# Interface replacements in a minibinder against a bacterial DUF86 domain-containing protein

Target, DUF86 domain-containing protein: MSKDLLYLTSIGEALERITLYTMEGRAAFLASTLLQDGVIRNLIVIGEAVKNLSADLRESETTTPWKSIAGMRDVLIHDYLRVNLEQVWETVARDLPPLGLTVRSLIERQRND

Starting binder: SEKQREKNVKFVLKYLKKLKKKIKKLKKKIEDGEGDLEELEAELEDAEETFEMLKLLAQPAIGRVKNPELIKKLLAALKPVQ

Here is the predicted structure of the unmutated complex.
């Protein structure tokens, strides 16, 4: 398994967990520290995995904001006690979903090599 | 594990069906003029946002689950409410 395929798989698994933690919607997320902590943990996992993706792979998907996704880990770890939960929800609901399609496509391409 | 991935997909599938039923019910209430229109429209917007979010977030699971019947059900559940 290539290094990129390993990290893409980790991103996919983190997205699956985020799906489970957010499927009951915004109000459920904002009311539950358990769901909030689960989502934040997996956003950190995604940011770490993206930092480890090859430059060639990231450049092949120029519409994905790889640098912003990687930087999200640093923000969440550094300011964990001051995390804006409304902004976390907006990230998951609006910014993160296109990554699901991209990760699926990239995994399929890596397997075919 | 494959069993855990299938269990997770089954939870998502069950909730997607519930969410689609909720969207359909809300649309009918709005059409019939039942209840508080502003509140119903806010609920519908939230439900539709959640559906669109899950549609894309669930994409990696489609590529990883090996059970073809479960994939077929998931793809059907991801189709929008008419």
């Amino acid at each position: 398994m290539s290094k990129d395929l390993l990290y893409l798989t980790s991103i996919g698994e983190a997205l699956e967990r985020i799906t489970l933690y957010t499927m009951e919607g915004r109000a459920a997320f904002l009311a539950s520290t358990l769901l909030q902590d689960g989502v934040i943990r997996n956003l950190i996992v995604i940011g770490e995995a993206v930092k480890n993706l090859s430059a060639d792979l990231r450049e092949s998907e120029t519409t994905t904001p790889w640098k912003s996704i990687a930087g999200m880990r640093d923000v969440l770890i550094h300011d964990y006690l001051r995390v804006n939960l409304e902004q976390v929800w907006e990230t998951v609901a609006r910014d993160l979903p296109p990554l699901g399609l991209t990760v699926r496509s990239l995994i399929e391409r890596q397997r075919n090599d | 594990s494959e069993k855990q991935r299938e269990k997770n997909v089954k939870f998502v599938l069950k909730y997607l069906k519930k969410l689609k039923k909720k969207i359909k019910k809300l649309k009918k209430k709005i059409e019939d003029g039942e209840g508080d229109l502003e509140e119903l429209e806010a609920e519908l917007e939230d439900a539709e946002e959640t559906f669109e979010m899950l549609k894309l977030l669930a994409q990696p699971a489609i590529g990883r689950v090996k059970n073809p019947e479960l994939i077929k059900k998931l793809l059907a559940a991801l189709k929008p409410v008419q």

All structures and effects reported here were predicted computationally, not measured, and real binding may differ.

## Binder helices 1 and 2

Round 1 put leucine in place of Tyr15 and proline in place of Leu56 in the starting binder. The predicted effect was strongly negative. Tyr15, on helix 1, had rested against target Met23 and Glu24, and Leu56, on helix 2, against target Pro97, whereas the variant could not be placed reliably. Proline lacks the backbone hydrogen that holds a helix together and may have distorted helix 2, although losing the aromatic ring could also have mattered.

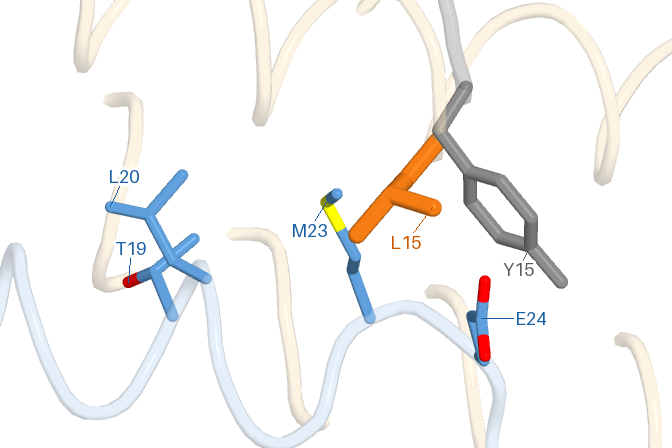
Leucine in place of Tyr15, overlaid on the earlier pose near target Met23 and Glu24, with the old side chain gray, the new one orange and target residues blue. Only one of the repeated predictions is pictured each time, with dashes for its possible hydrogen bonds; some don't hold up in repeat predictions, and the text doesn't count them.

Round 2 tested methionine in place of Leu57 and tryptophan in place of Pro60, with a large negative predicted effect. Leu57 had contacted target Thr19, Leu96 and Pro97, and Pro60 had sat against target Gly12, Leu15 and Gly100. No dependable binding mode remained. A surface formed partly by glycines allows close approach, which probably left little room for tryptophan.

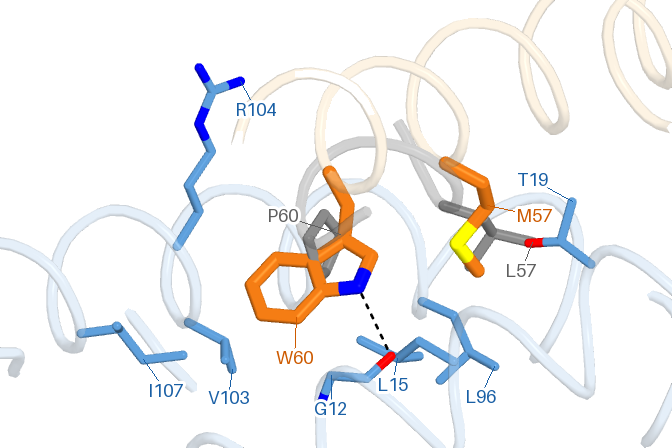
Tryptophan in place of Pro60 and methionine in place of Leu57, with target Gly12, Leu15, Thr19 and Leu96.

Round 3 introduced isoleucine in place of Phe11 and serine in place of Gly63. The predicted effect was strongly positive, and this variant became the current lead. Phe11 had only grazed target Leu20 and Met23, whereas Ile11 settled against both. Ser63 kept the backbone hydrogen bond to target Arg111 and added contact with target Glu108. Binder Pro60 also reached target Val103, although binder Leu57 lost its backbone hydrogen bond to target Thr19. Closer nonpolar packing may have helped, but neither replacement was tested alone.

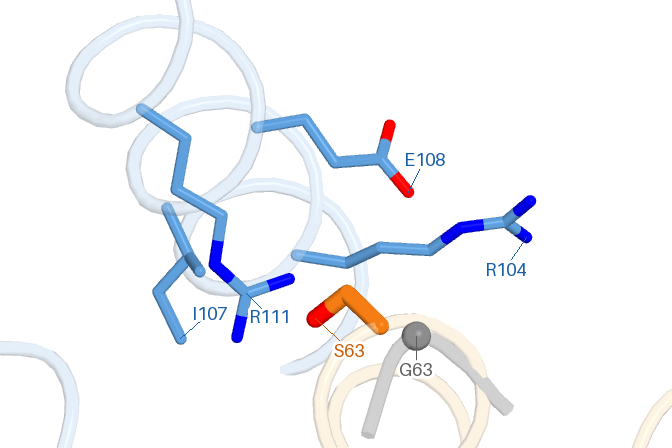
Serine in place of Gly63, with target Arg104, Ile107, Glu108 and Arg111.

## The surface around target Thr19 and Met23

Round 4 placed phenylalanine in place of Leu54 and isoleucine in place of Leu57. Relative to the current lead, the predicted effect was strongly negative. Leu54 had covered target Thr19 and Met23, and Leu57 target Leu96 and Pro97, but the variant's position was uncertain. Both new residues were hydrophobic, suggesting that shape mattered here as well as nonpolar character.

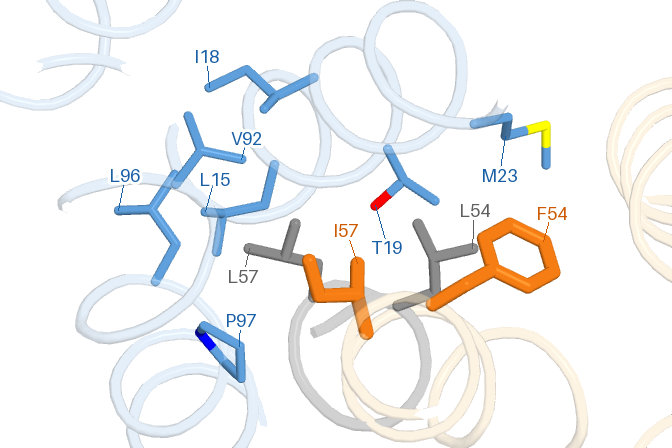
Isoleucine in place of Leu57 and phenylalanine in place of Leu54, with target Thr19, Met23, Leu96 and Pro97.

In round 5, tyrosine in place of Asn8 and valine in place of Ala61 had a negative predicted effect. Asn8 had touched target Leu20; Tyr8 additionally reached target Glu16 and hydrogen-bonded to target Thr19. Val61, like alanine, lay against target Glu16. However, binder Ile11 lost target Leu20, and binder Val12 lost target Thr19 and Leu20. The larger ring may have gained its contacts at its neighbors' expense.

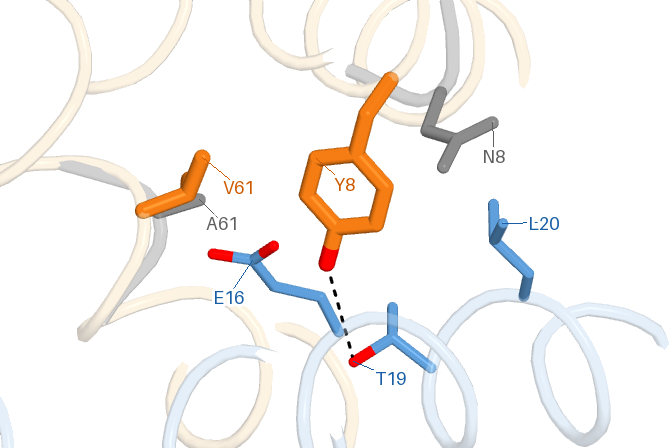
Tyrosine in place of Asn8 and valine in place of Ala61, with target Glu16, Thr19 and Leu20.

Round 6 combined serine in place of Leu54 with isoleucine in place of Leu57, and the predicted effect was again strongly negative. No reliable complex emerged. Small, polar serine would be expected to cover target Thr19 and Met23 less well than leucine had, but the isoleucine shared with round 4 could equally explain both results.

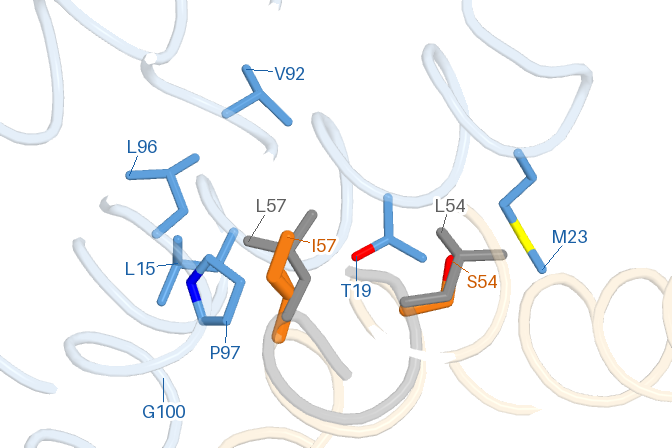
Isoleucine in place of Leu57 and serine in place of Leu54, with target Thr19, Met23, Leu96 and Pro97.

Round 7 paired tyrosine in place of Thr50 with isoleucine in place of Leu57. A large negative effect was predicted. Thr50 had only skirted target Thr22, Met23 and Gly25, and the variant had no well-defined placement. Ile57 was common to three such results, so its branching next to the backbone may fit poorly against target Leu96 and Pro97. Each time, however, it came with another replacement.

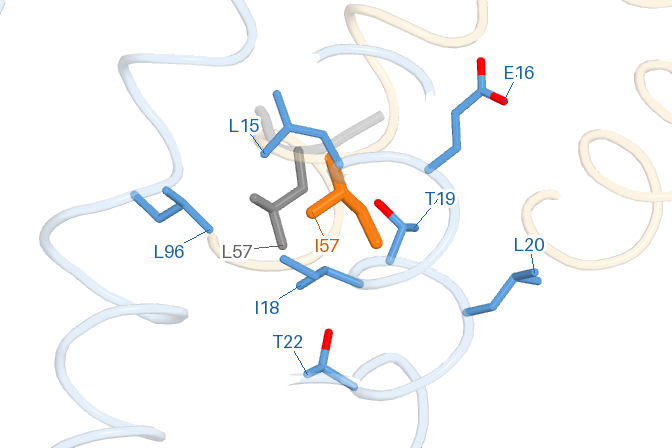
Isoleucine in place of Leu57, overlaid on the earlier pose near target Leu15, Ile18, Thr19 and Leu96.

## Helix 2 and the target's charged residues

Round 8 brought glutamine in place of Leu56 and tyrosine in place of Ser63, for a strongly negative predicted effect. Leu56 had lain against target Pro97 and Leu101, while Ser63 had met target Glu108 and Arg111. The variant's contacts could not be assigned with confidence. A polar amide on a nonpolar patch, a bulky ring at position 63, or both may have been responsible.

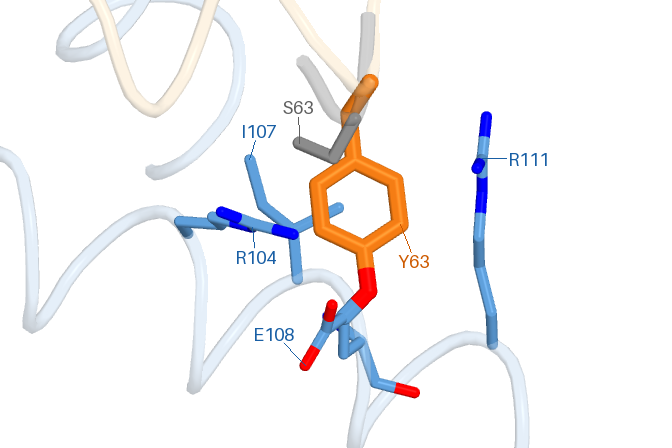
Tyrosine in place of Ser63, with target Arg104, Ile107, Glu108 and Arg111.

For round 9, with arginine in place of Met53 and aspartate in place of Pro60, the predicted effect was negative and large. Met53 had nestled among target Thr22, Trp89, Val92 and Ala93, and Pro60 among target Gly12, Leu15, Gly100 and Val103. The variant found no convincing position, plausibly because burying a charge at either mostly nonpolar site is costly.

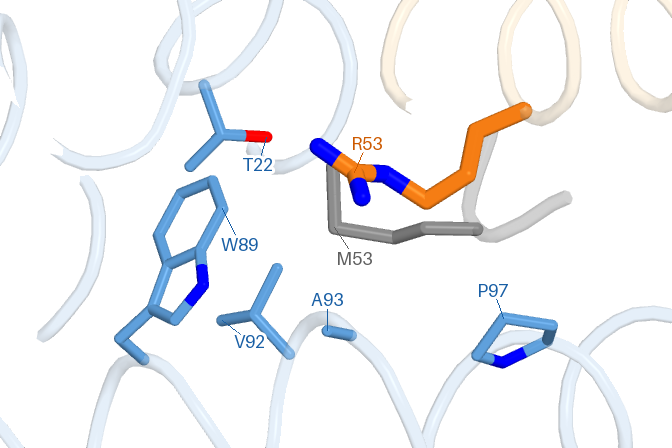
Arginine in place of Met53, with target Thr22, Trp89, Val92 and Ala93.

Round 10 tested methionine in place of Ala61 and phenylalanine in place of Arg64. The predicted effect was positive, and both replacements entered the current lead. Met61 kept alanine's contact with target Glu16. Phe64 gave up arginine's salt bridges to target Glu13 and Glu16, but still lay against target Gly12, Glu13 and Ile107 and added target Thr9. Meanwhile, target Glu16 gained a salt bridge from binder Arg5 and a hydrogen bond from binder Asn8. These partners and the added packing may have outweighed the lost charge pairs.

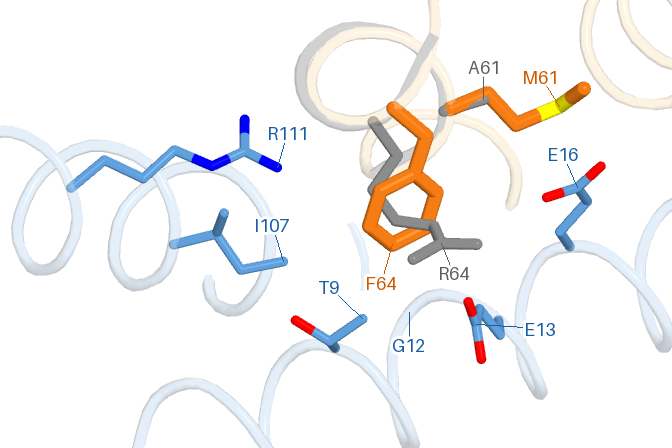
Phenylalanine in place of Arg64 and methionine in place of Ala61, with target Thr9, Glu13, Glu16 and Ile107.

Round 11 used glutamate in place of Asp46 and valine in place of Phe64, and its predicted effect was negative. Binder position 46 remained at the fringe, near target Arg26. Val64 only brushed target Ile107 and Arg111, losing the ring's contacts with target Thr9, Gly12 and Glu13. Valine was probably too short for this site, and new hydrogen bonds from binder Ser63 to target Arg104 and Glu108 apparently did not compensate.

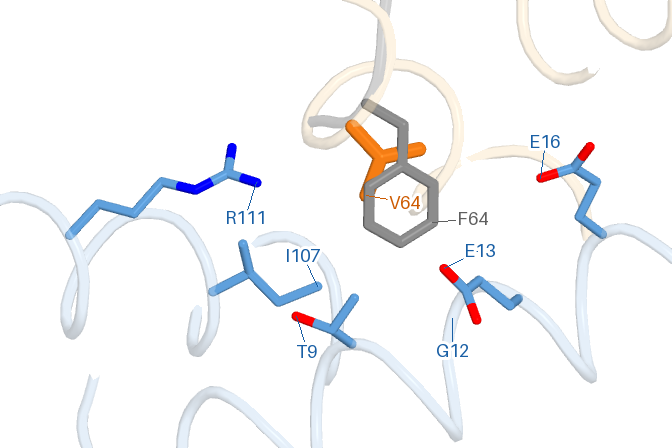
Valine in place of Phe64, with target Thr9, Gly12, Glu13, Ile107 and Arg111.

Round 12 put asparagine in place of Ser63 and arginine in place of Phe64. A positive effect was predicted, making this variant the current lead. Asn63 retained serine's contact with target Ile107 and backbone hydrogen bond to target Arg111, adding contact with target Arg104 and a hydrogen bond to target Glu108. Arg64 restored the salt bridges to target Glu13 and Glu16, while binder Arg5 lost its own to both. The polar pair seemed to suit this charged surface, but the joint change did not establish that arginine alone outperformed phenylalanine.

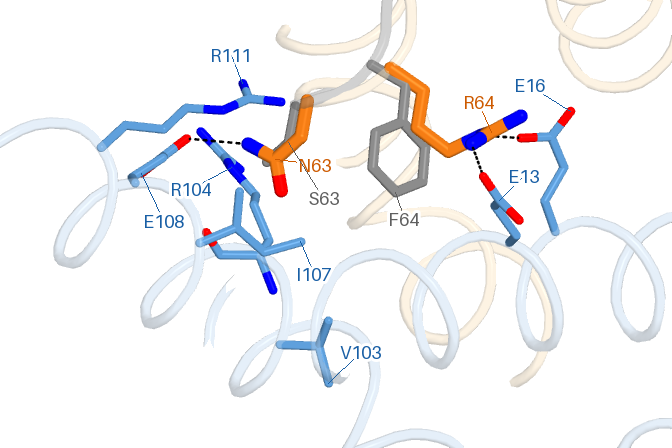
Arginine in place of Phe64 and asparagine in place of Ser63, with target Glu13, Glu16, Arg104 and Glu108.

## The target helix from Trp89 to Arg111

In round 13, tyrosine in place of Leu56 and lysine in place of Asn63 gave a strongly negative predicted effect. The binder adopted a different pose. Whereas Leu56 had touched target Pro97, Tyr56 lay against target Leu34 and Leu35 and hydrogen-bonded to target Ser32. Lys63 had no consistent partner. Added bulk at position 56, or repulsion between lysine and target Arg104 and Arg111, may have disfavored the earlier arrangement.

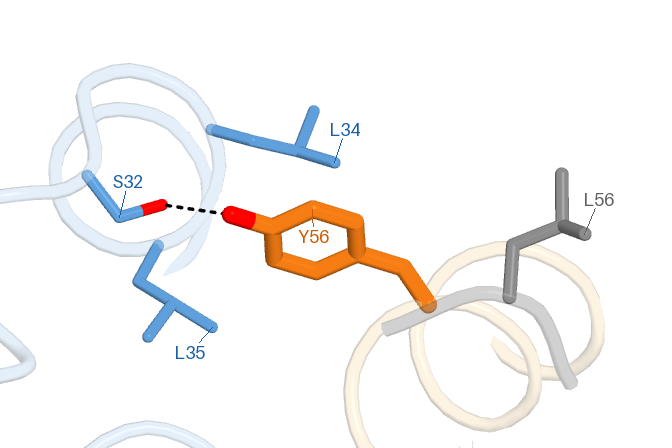
Tyrosine in place of Leu56, with the old binder overlaid on the new pose near target Ser32, Leu34 and Leu35.

Round 14 introduced proline in place of Met53 and isoleucine in place of Leu56. The effect was predicted to be strongly negative. The original pair had covered target Thr22, Trp89, Val92, Ala93 and Pro97, and no trustworthy pose was obtained without them. Proline probably both strained helix 2 and vacated methionine's site, though a contribution from isoleucine could not be excluded.

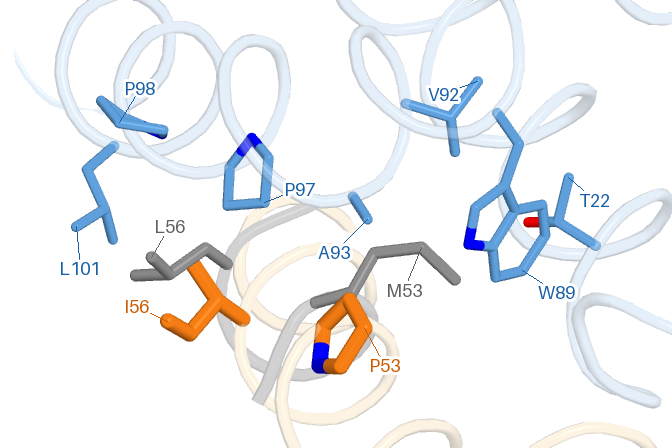
Proline in place of Met53 and isoleucine in place of Leu56, with target Trp89, Val92, Ala93 and Pro97.

Round 15 examined phenylalanine in place of Glu49 and histidine in place of Asn63, with a large negative predicted effect. Glu49 had hydrogen-bonded to target Trp89 and touched target Ala93, while Asn63 had hydrogen-bonded to target Glu108. The variant's binding mode was unresolved. Phenylalanine cannot reproduce glutamate's hydrogen bond, and histidine's ring may have fitted less well than the small amide.

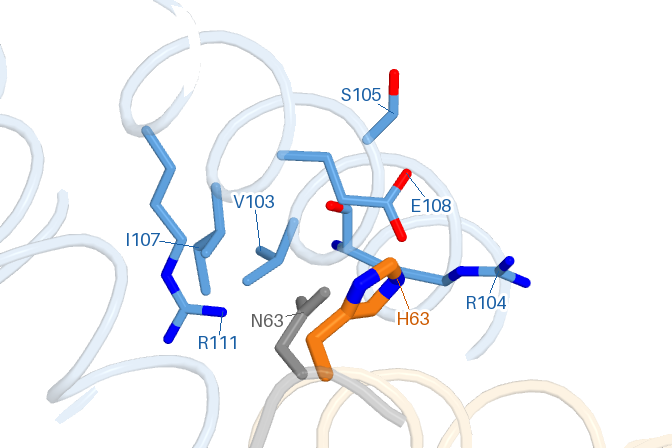
Histidine in place of Asn63, overlaid on the earlier pose near target Arg104, Ile107, Glu108 and Arg111.

## The middle of the interface and its flanks

Round 16 combined glutamate in place of Leu57 with serine in place of Pro60. Its predicted effect was strongly negative. Leu57 had rested on target Leu96 and Pro97, and Pro60 on the patch around target Leu15 and Val103; the variant could not be positioned with confidence. Charged or polar groups at these sites would probably shed water without finding good partners in return.

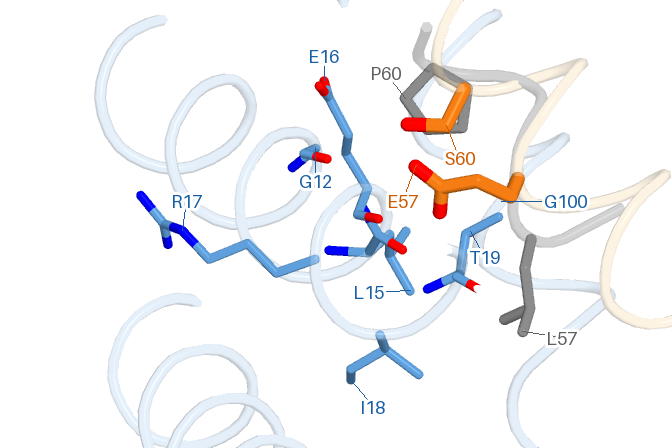
Glutamate in place of Leu57 and serine in place of Pro60, overlaid on the earlier pose near target Gly12, Leu15, Thr19 and Gly100.

With tyrosine in place of Leu57 and aspartate in place of Asn63, round 17 had a strongly negative predicted effect. Tyr57 kept target Pro97, lost target Leu96 and reached target Thr19 and Val92, hydrogen-bonding to the latter's backbone. Asp63 formed a salt bridge with target Arg104 but lost target Ile107, Glu108 and Arg111. Binder Val12 and Leu54 both separated from target Thr19. The new polar interactions seemed insufficient to offset the contacts they displaced.

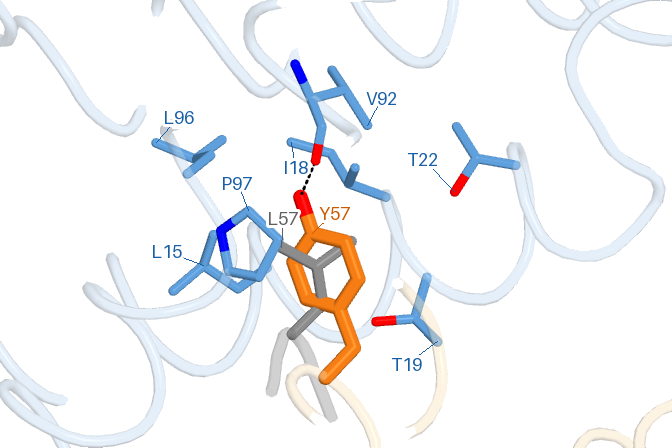
Tyrosine in place of Leu57, with target Thr19, Val92, Leu96 and Pro97.

Round 18 tested lysine in place of Ile11 and glutamate in place of Gln59. The predicted effect was large and negative. Ile11 had packed against target Met23, which Lys11 scarcely reached. Gln59 had contacted target Gly100 and Leu101 and hydrogen-bonded to target Arg104, but Glu59 held no consistent contact, despite a charge complementary to that arginine. Binder Val12 and Leu54 also lost target Thr19, and binder Pro60 lost target Gly12, suggesting that one or both new charges loosened the wider interface.

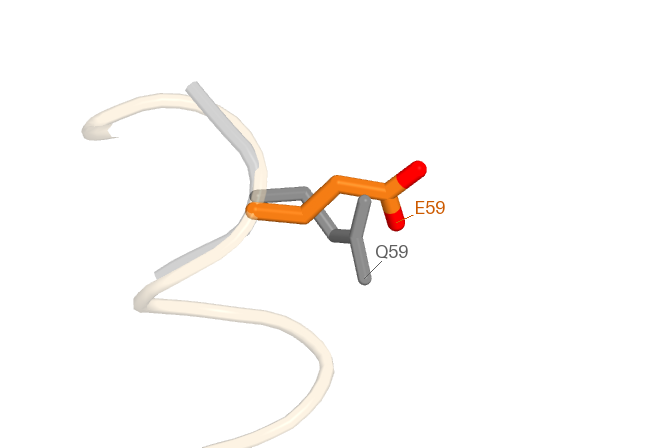
Glutamate in place of Gln59, with the old binder overlaid on the new pose.

## The whole interface

The best design was the lead from round 12: SEKQREKNVKIVLKYLKKLKKKIKKLKKKIEDGEGDLEELEAELEDAEETFEMLKLLAQPMINRVKNPELIKKLLAALKPVQ

It differed from the start by isoleucine in place of Phe11, methionine in place of Ala61 and asparagine in place of Gly63, with position 64 returned to arginine. The combined predicted effect was strongly positive, and the interface was modelled with confidence.

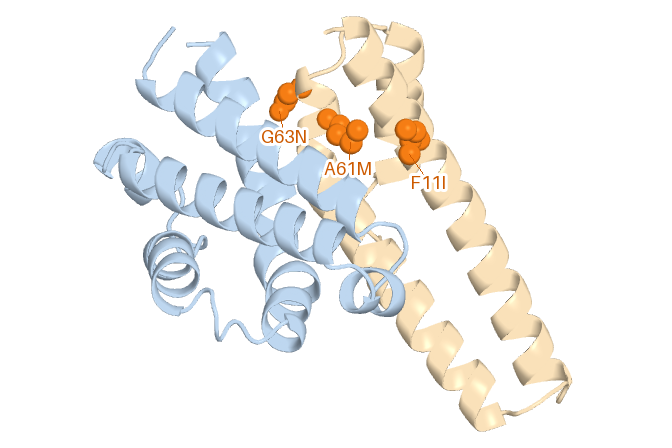
The final complex, with the target pale blue, the binder pale orange and side chains that differ from the start as orange spheres.

Because replacements were always paired, preferences at single positions remain inferences. The predictions favored a closely fitted nonpolar core on binder helix 2: Met53 against target Trp89, Val92 and Ala93, leucines at positions 54, 56 and 57, and compact Pro60 against target Gly12 and Gly100. On binder helix 1, they favored aliphatic Ile11 and Val12 and aromatic Tyr15 over the surface around target Thr19 and Met23.

Around this core, the favored binder offered hydrogen bonds from Asn8, Glu49, Gln59 and Asn63 to target Glu16, Trp89, Arg104 and Glu108, respectively, with Met61 also lying against target Glu16. Position 63 fared best with a small, neutral, polar residue. Position 64 appeared to need reach, supplied either by phenylalanine or by arginine pairing with target Glu13 and Glu16.

The predictions disfavored variants with charged or polar residues in the core, new prolines within helix 2, isoleucine at position 57, aromatic rings in place of the core leucines, or rings and charges at position 63. They also argued against gaining a hydrogen bond or salt bridge at the cost of neighboring packing around target Thr19.